Design review of a minibinder against a thioredoxin family protein

The starting design was a helical minibinder of 63 residues that sat with its first two helices against a thioredoxin family protein from Pseudomonadota.

Target sequence: MLCFNSLAESDFHHELAASTGPVLVMFGAPGCGTCRKVEKLLPQAVAGLVTGLYKVDVQQSMGLARAYEVFHLPALFLFVDGRYHAAIESEVTAVKMQQALEQALAAPPQDEP

Starting binder sequence: RRSRRLERKIREYLERLIEEDKDEEIGQALYFFYFLNGGDPDVLAFFIRLVREVREEVEERRR

In silico complex, binder last:
């Protein structure tokens, strides 16, 4: 039963540093229709693959969006045990997300932007 | 300099969208990135240049 926890600039690093296992962070915005669809689909699509879901509103946290070099919405990032692991580019279906997450987890962490 | 890594990621994204004829999504990404970076005309020019370059590359492969 995965639910999104909201993050902003003030608590982003603190909350992620306390997280355990693989978690996904979604950058999105209220006016983004695709973001709303992904927010609805993602919990089911990654059930059993991650231990948590987080969302960042780029309109309220533009500095975070710039720091992570976000250039389209939504954007998904995988963190493992509080550390940046990878940017995830995938359709949000159970099959595609499982493939993308397994590939990312099998590879060493990417450099954090 | 992170611009090379970012440029590569943008090019890969644009290539997918151009191959799938998703011009509307390209425009949305351009405007989002432009506004996120303070409306800097150099950022706009950079993104537009990448779009043009990737379109030419995709068209070359199709011939």
């Amino acid at each position: 039963m995965l639910c999104f926890n909201s993050l902003a600039e003030s608590d982003f690093h603190h909350e992620l540093a306390a997280s355990t296992g693989p978690v996904l962070v979604m950058f999105g915005a209220p006016g983004c229709g695709t973001c709303r669809k992904v927010e609805k689909l993602l919990p089911q699509a990654v059930a059993g693959l991650v231990t948590g879901l987080y969302k960042v509103d780029v309109q309220q946290s533009m500095g975070l969006a710039r720091a992570y070099e976000v250039f389209h919405l939504p954007a998904l990032f995988l963190f493992v045990d509080g550390r940046y692991h990878a940017a995830i580019e995938s359709e949000v279906t159970a099959v595609k997300m499982q493939q993308a997450l397994e590939q990312a987890l099998a590879a060493p962490p990417q450099d954090e932007p | 300099r992170r611009s090379r890594r970012l440029e590569r990621k943008i090019r890969e994204y644009l290539e997918r969208l151009i191959e799938e004829d998703k011009d509307e999504e390209i425009g949305q990404a351009l405007y989002f990135f432009y506004f996120l970076n303070g409306g800097d005309p150099d950022v706009l020019a950079f993104f537009i240049r990448l779009v043009r370059e990737v379109r030419e590359e995709v068209e070359e492969r199709r011939r």

The interface centred on the target loop from Glu69 to Leu73. Binder residues Leu6, Lys9, Ile10 and Tyr13 in helix 1, with Phe32 and Phe33 in helix 2, gathered around target Phe71. Binder Leu36 lay against the target helix bearing Met62, Ala65 and Arg66. Binder Arg5 hydrogen-bonded to the backbone of target Asp111, and binder Arg16 formed a salt bridge with target Glu89. All structures and binding outcomes here are computed predictions, with no measurements behind them. Each trial altered the parent, meaning the best design at that point.

Trial 1 made Ala29→Asn in helix 2, where alanine only grazed target Phe71 and His72. Swapped into the parent, the substitution impaired predicted binding and was dropped. Asparagine rested against His72 and hydrogen-bonded to the backbone of target Leu73, but that bond may not have repaid the cost of stripping water from the amide.

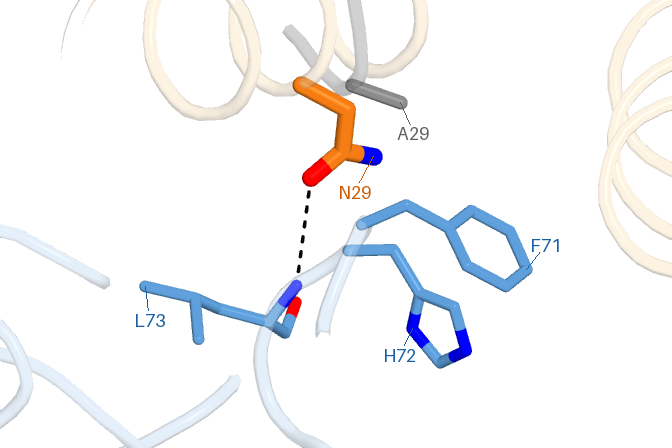
Ala29→Asn is shown with the old side chain gray, the new one orange, and target Phe71, His72 and Leu73 blue. The close-ups each come from a single predicted structure, whose polar contacts are dashed; the text counts only contacts that most of the models share.

Trial 2 made Lys9→Arg in helix 1, where lysine lay against target Phe71. Predicted affinity improved, and the variant became the parent. Arginine kept that contact and also reached target Ala87, so its longer, flat-ended side chain probably covered the surface better. The gain came even though binder Glu20 now sat near the like charge of target Glu91.

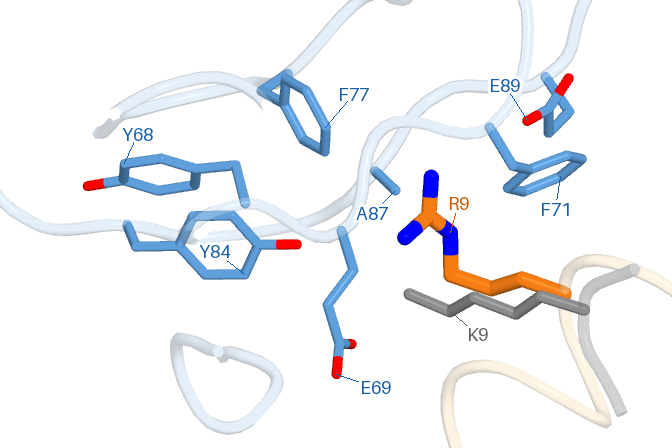
Lys9→Arg is shown with target residues including Glu69, Phe71, Ala87 and Glu89.

Trial 3 made Ala29→Asn in the Arg9 parent, whose alanine touched target His72. Relative to that parent, it weakened the modelled association, and Ala29 stayed. Asparagine met His72 without adding a partner. Both results at this position suggested a preference for a small residue that favors a helix, as alanine does.

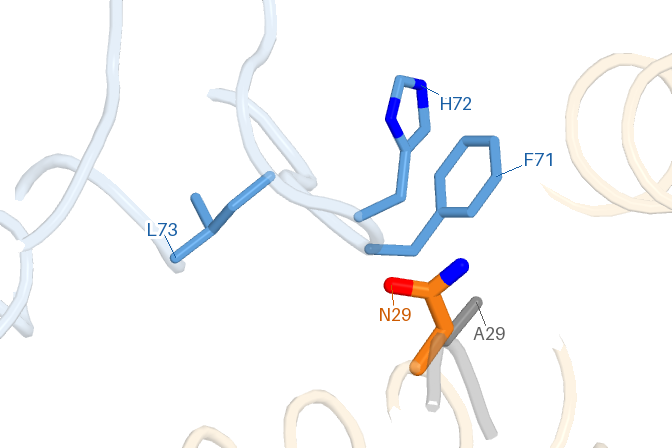
Ala29→Asn is shown beside target Phe71, His72 and Leu73.

Trial 4 made Glu56→Ala in helix 3, where glutamate had no lasting contact with the target. The variant was predicted to bind about as well as the parent and was not adopted. Alanine also stayed clear of the target, consistent with a position outside the interface.

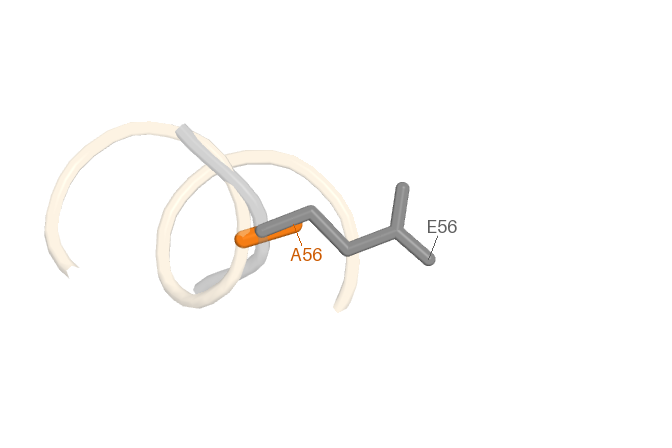
Glu56→Ala is shown with no target residue near enough to draw.

Trial 5 made Arg9→Ile, replacing the side chain that touched target Phe71 and Ala87. Computed binding worsened sharply, and Arg9 was retained. Isoleucine contacted target Phe71 and Glu89 but not Ala87. Binder Arg5 also rearranged, trading its packing against target Asp111 for a salt bridge to Glu69 and a hydrogen bond to Tyr84. A short, branched, uncharged residue probably suited this acid-flanked site poorly.

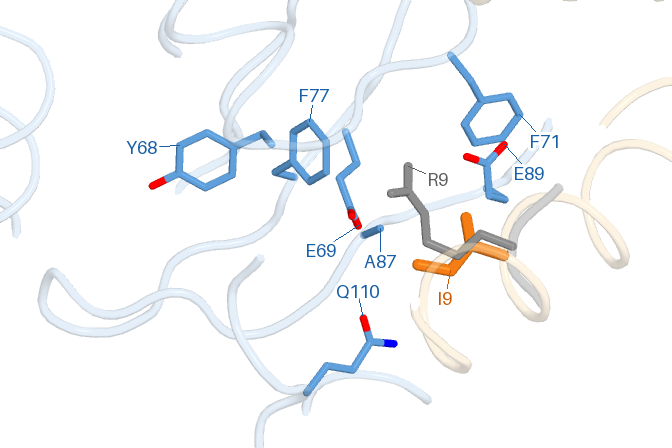
Arg9→Ile is shown with target residues including Glu69, Phe71, Ala87 and Glu89.

Trial 6 made Asn37→His in helix 2, where asparagine scarcely reached target Arg66. The predicted verdict was improved binding, and His37 was carried forward. Histidine settled against Arg66, plausibly because its ring offered the arginine a broader surface than the small amide had.

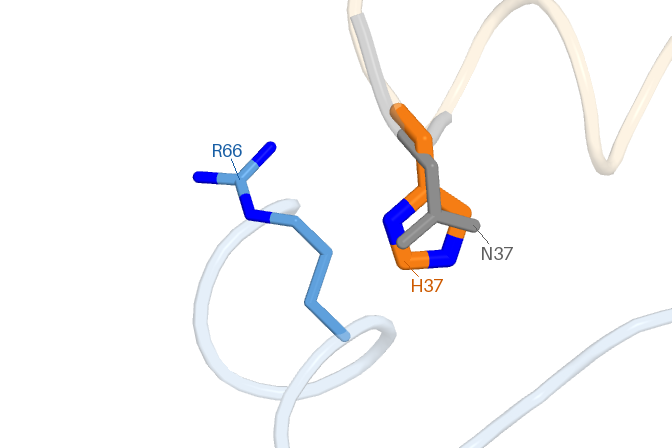
Asn37→His is shown beside target Arg66.

Trial 7 made Ile10→Met in helix 1, where isoleucine pressed against target Phe71. Placed in the parent, the substitution left predicted binding essentially unaltered, and Ile10 stayed. Methionine made the same contact, suggesting that either nonpolar chain could cover this part of the ring.

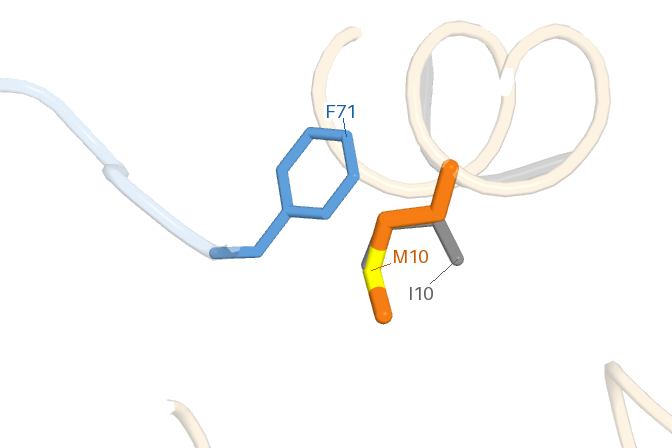
Ile10→Met is shown beside target Phe71.

Trial 8 made His37→Glu, exchanging the ring that lay on target Arg66 for an acid. Predicted affinity worsened, and the parent stood. Despite its opposite charge, glutamate made only glancing contact with Arg66, so packing seemed to matter more here than charge. New hydrogen bonds from binder Arg5 to target Tyr84, and from binder Arg9 to the backbone of target Glu69, did not compensate.

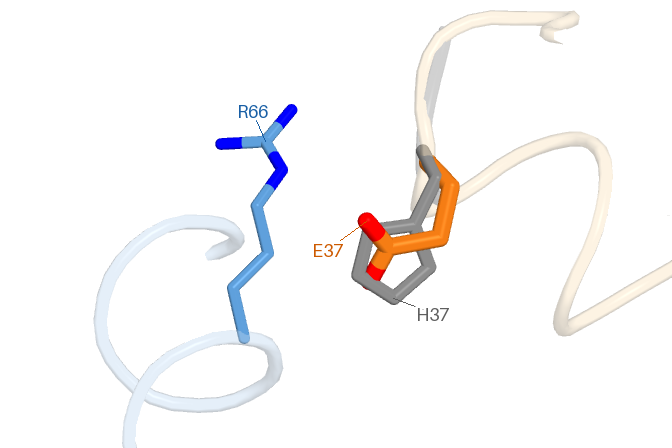
His37→Glu is shown beside target Arg66.

Trial 9 made His37→Gln at the same contact with target Arg66. Compared with the parent, it weakened the computed association and was dropped. Glutamine hardly met Arg66, while binder Arg9 gained a hydrogen bond to the backbone of target Glu69 and lost a salt bridge it had in this parent with target Glu89. With asparagine, glutamate and glutamine all behind histidine, the ring looked like the useful feature.

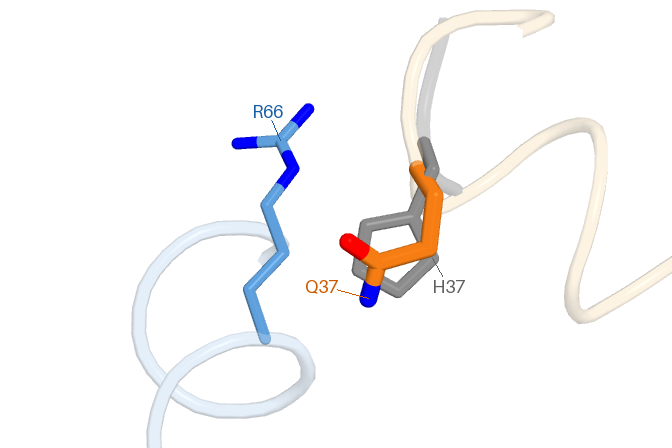
His37→Gln is shown beside target Arg66.

Trial 10 made Arg9→Glu, reversing the charge of a residue that lay on target Phe71 and paired with target Glu89. The variant was predicted to be a poorer binder, and Arg9 stayed. Glutamate kept the Phe71 contact but lost the salt bridge, while binder Arg5 gained a hydrogen bond to target Tyr84. As with isoleucine, the loss of reach and positive charge was a likely cause.

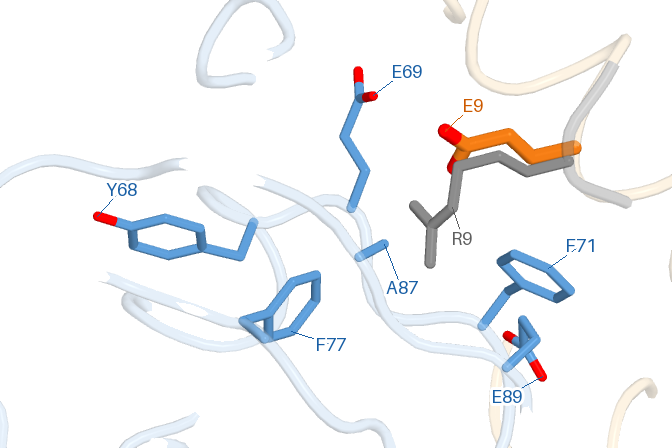
Arg9→Glu is shown with target residues including Glu69, Phe71 and Glu89.

Trial 11 made Phe33→Ile in helix 2, where the ring met target Phe71. Modelled binding became far worse, and the substitution was discarded. Isoleucine still touched Phe71, so the contacts alone did not explain the loss. Packing between aromatic rings may have provided a fit that a smaller, branched chain could not.

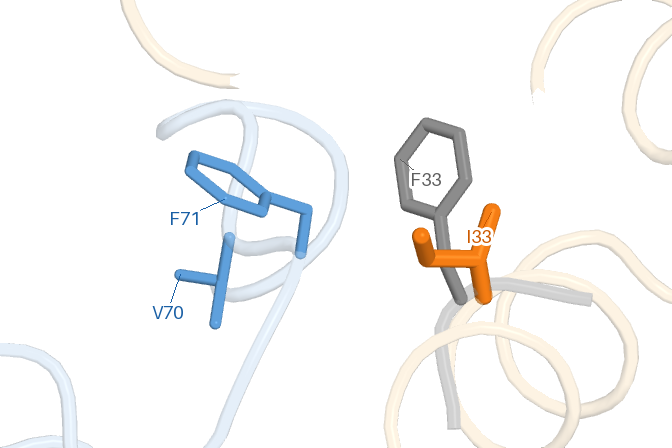
Phe33→Ile is shown beside target Val70 and Phe71.

Trial 12 made Leu6→His in helix 1, where leucine rested on target Glu69 and Phe71. The computed verdict was worse binding, and Leu6 was retained. Histidine stayed against Glu69 and hydrogen-bonded to its backbone, but lost Phe71. Nonpolar cover for that ring was apparently worth more than the added bond.

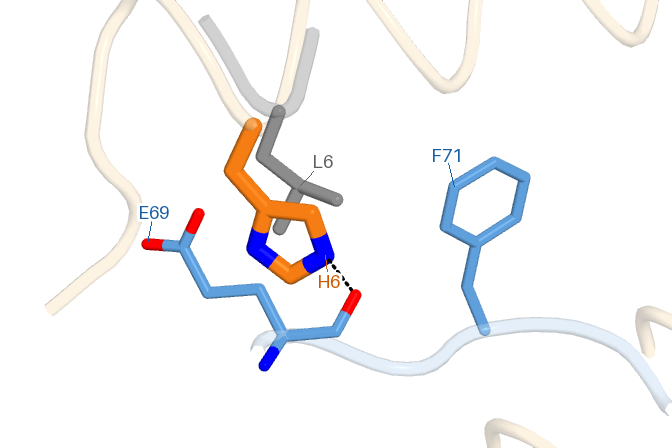
Leu6→His is shown beside target Glu69 and Phe71.

Trial 13 made Phe32→Tyr in helix 2, where the ring nestled against target Val70, Phe71, His72 and Leu73. Introduced into the parent, the substitution severely impaired predicted binding and was dropped. Tyrosine kept only Leu73, and binder Leu36 shifted from target Met62 and Arg66 to Val58 and Val70. The added hydroxyl probably could not be accommodated in this snug, largely nonpolar site.

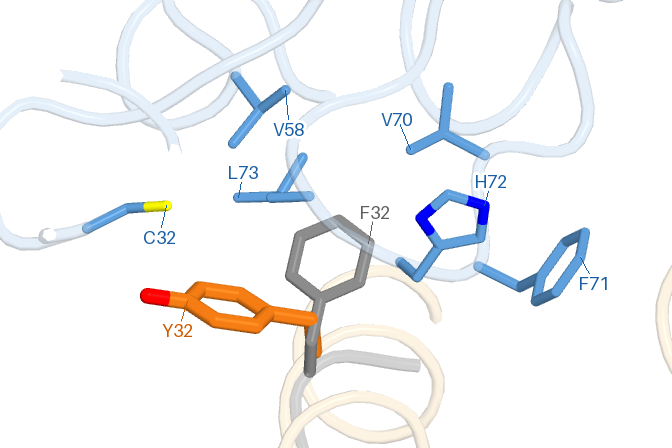
Phe32→Tyr is shown with target Cys32, Val58 and Val70 through Leu73.

Trial 14 made Tyr13→Ile in helix 1, where tyrosine lay across target Phe71 and His72. Predicted affinity fell steeply, and Tyr13 stayed. The variant could not be placed reliably on the target, leaving its contacts unknown. The broad ring may have helped seat helix 1 on the loop, though that reading was tentative.

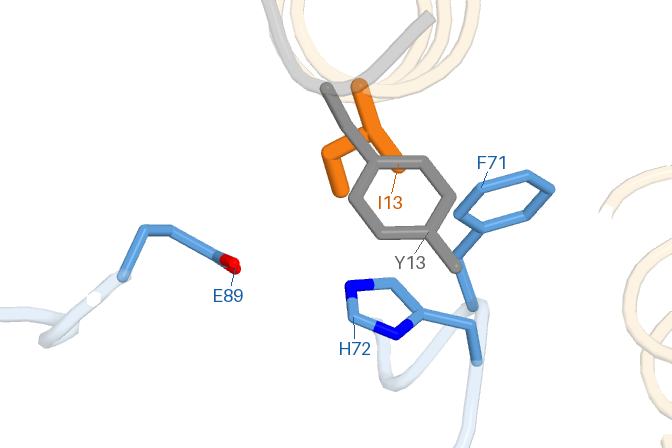
Tyr13→Ile is shown with target Phe71, His72 and Glu89.

Trial 15 made Phe33→Tyr, adding a hydroxyl to a ring that touched target Phe71. Relative to the parent, the modelled association was about the same, and Phe33 remained. Tyrosine preserved the contact. Set beside the isoleucine result, this suggested that position 33 needed an aromatic ring and had room for a hydroxyl.

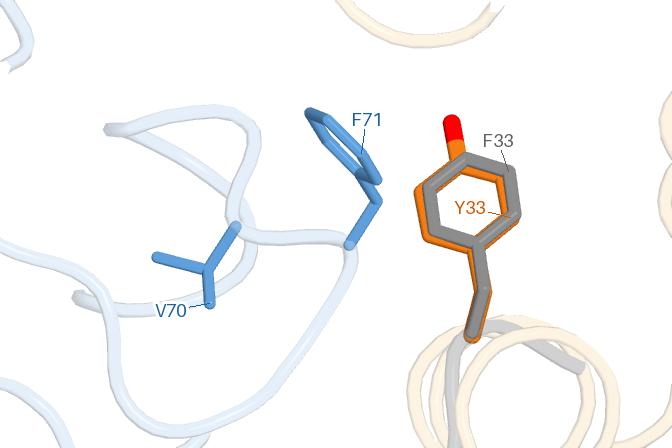
Phe33→Tyr is shown beside target Val70 and Phe71.

Trial 16 made Phe32→Ile, replacing the ring that spanned target Val70 through Leu73. In the prediction the variant behaved as a much weaker binder, and Phe32 was kept. Isoleucine reached only His72 and Leu73, while binder Leu36 gained target Val70 and lost its packing against Arg66. Together with the tyrosine result, this pointed to a site closely matched to phenylalanine's size and shape.

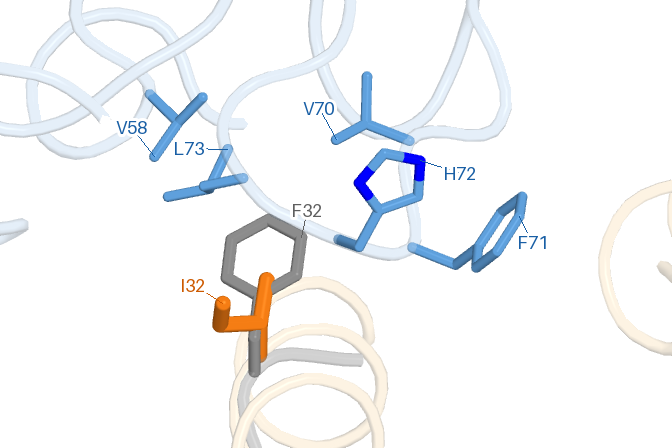
Phe32→Ile is shown with target Val58 and Val70 through Leu73.

Trial 17 made Phe35→Trp in helix 2, where phenylalanine touched target Met62. Predicted binding improved, and the variant became the parent. Tryptophan kept Met62 and extended to target Val58 and Gln59 in the adjoining loop. Its larger ring system likely buried surface that phenylalanine had left uncovered.

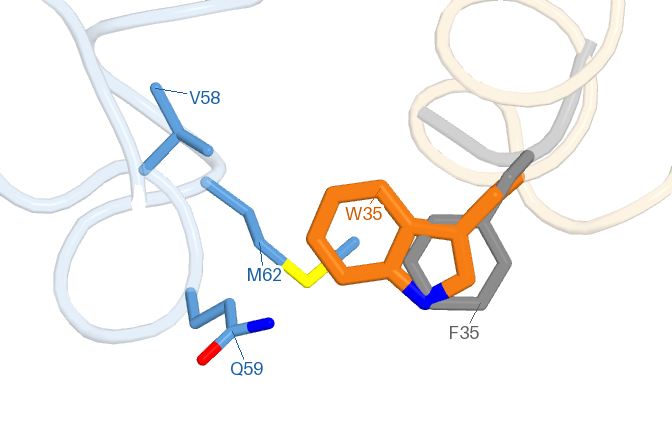
Phe35→Trp is shown beside target Val58, Gln59 and Met62.

The best design overall carried Lys9→Arg, Asn37→His and Phe35→Trp. It was predicted to bind far better than the starting design, and its interface was modelled with confidence.

Final binder sequence: RRSRRLERRIREYLERLIEEDKDEEIGQALYFFYWLHGGDPDVLAFFIRLVREVREEVEERRR

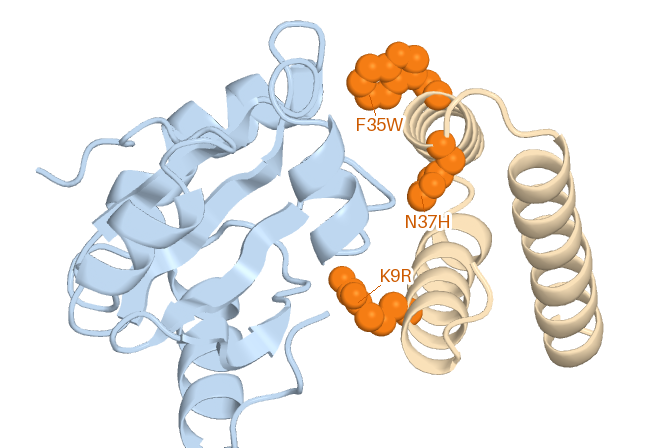
The whole final complex is shown with the target pale blue, the binder pale orange, and the side chains that differ from the start as orange spheres.

The predictions favored a binder that enclosed target Phe71 and its loop in aromatic and other nonpolar side chains. On the binder, that meant phenylalanine at position 32, tyrosine at 13, phenylalanine or tyrosine at 33, leucine at 6, and isoleucine or methionine at 10. Position 9 did best with long, positively charged arginine, although its salt bridge to target Glu89 did not appear in every model. Beside this core, the predictions favored rings on helix 2, with Trp35 over target Val58, Gln59 and Met62, and His37 against target Arg66. Binder Arg5, Arg16 and Leu36 also contacted the target in the final design, but were never varied.

The predictions weighed most heavily against isoleucine at binder positions 9, 13, 32 and 33, and against tyrosine at 32. They also disfavored glutamate at 9, glutamate or glutamine at 37, histidine at 6 and asparagine at 29. At these positions, well-fitted packing generally served predicted binding better than an added hydrogen bond.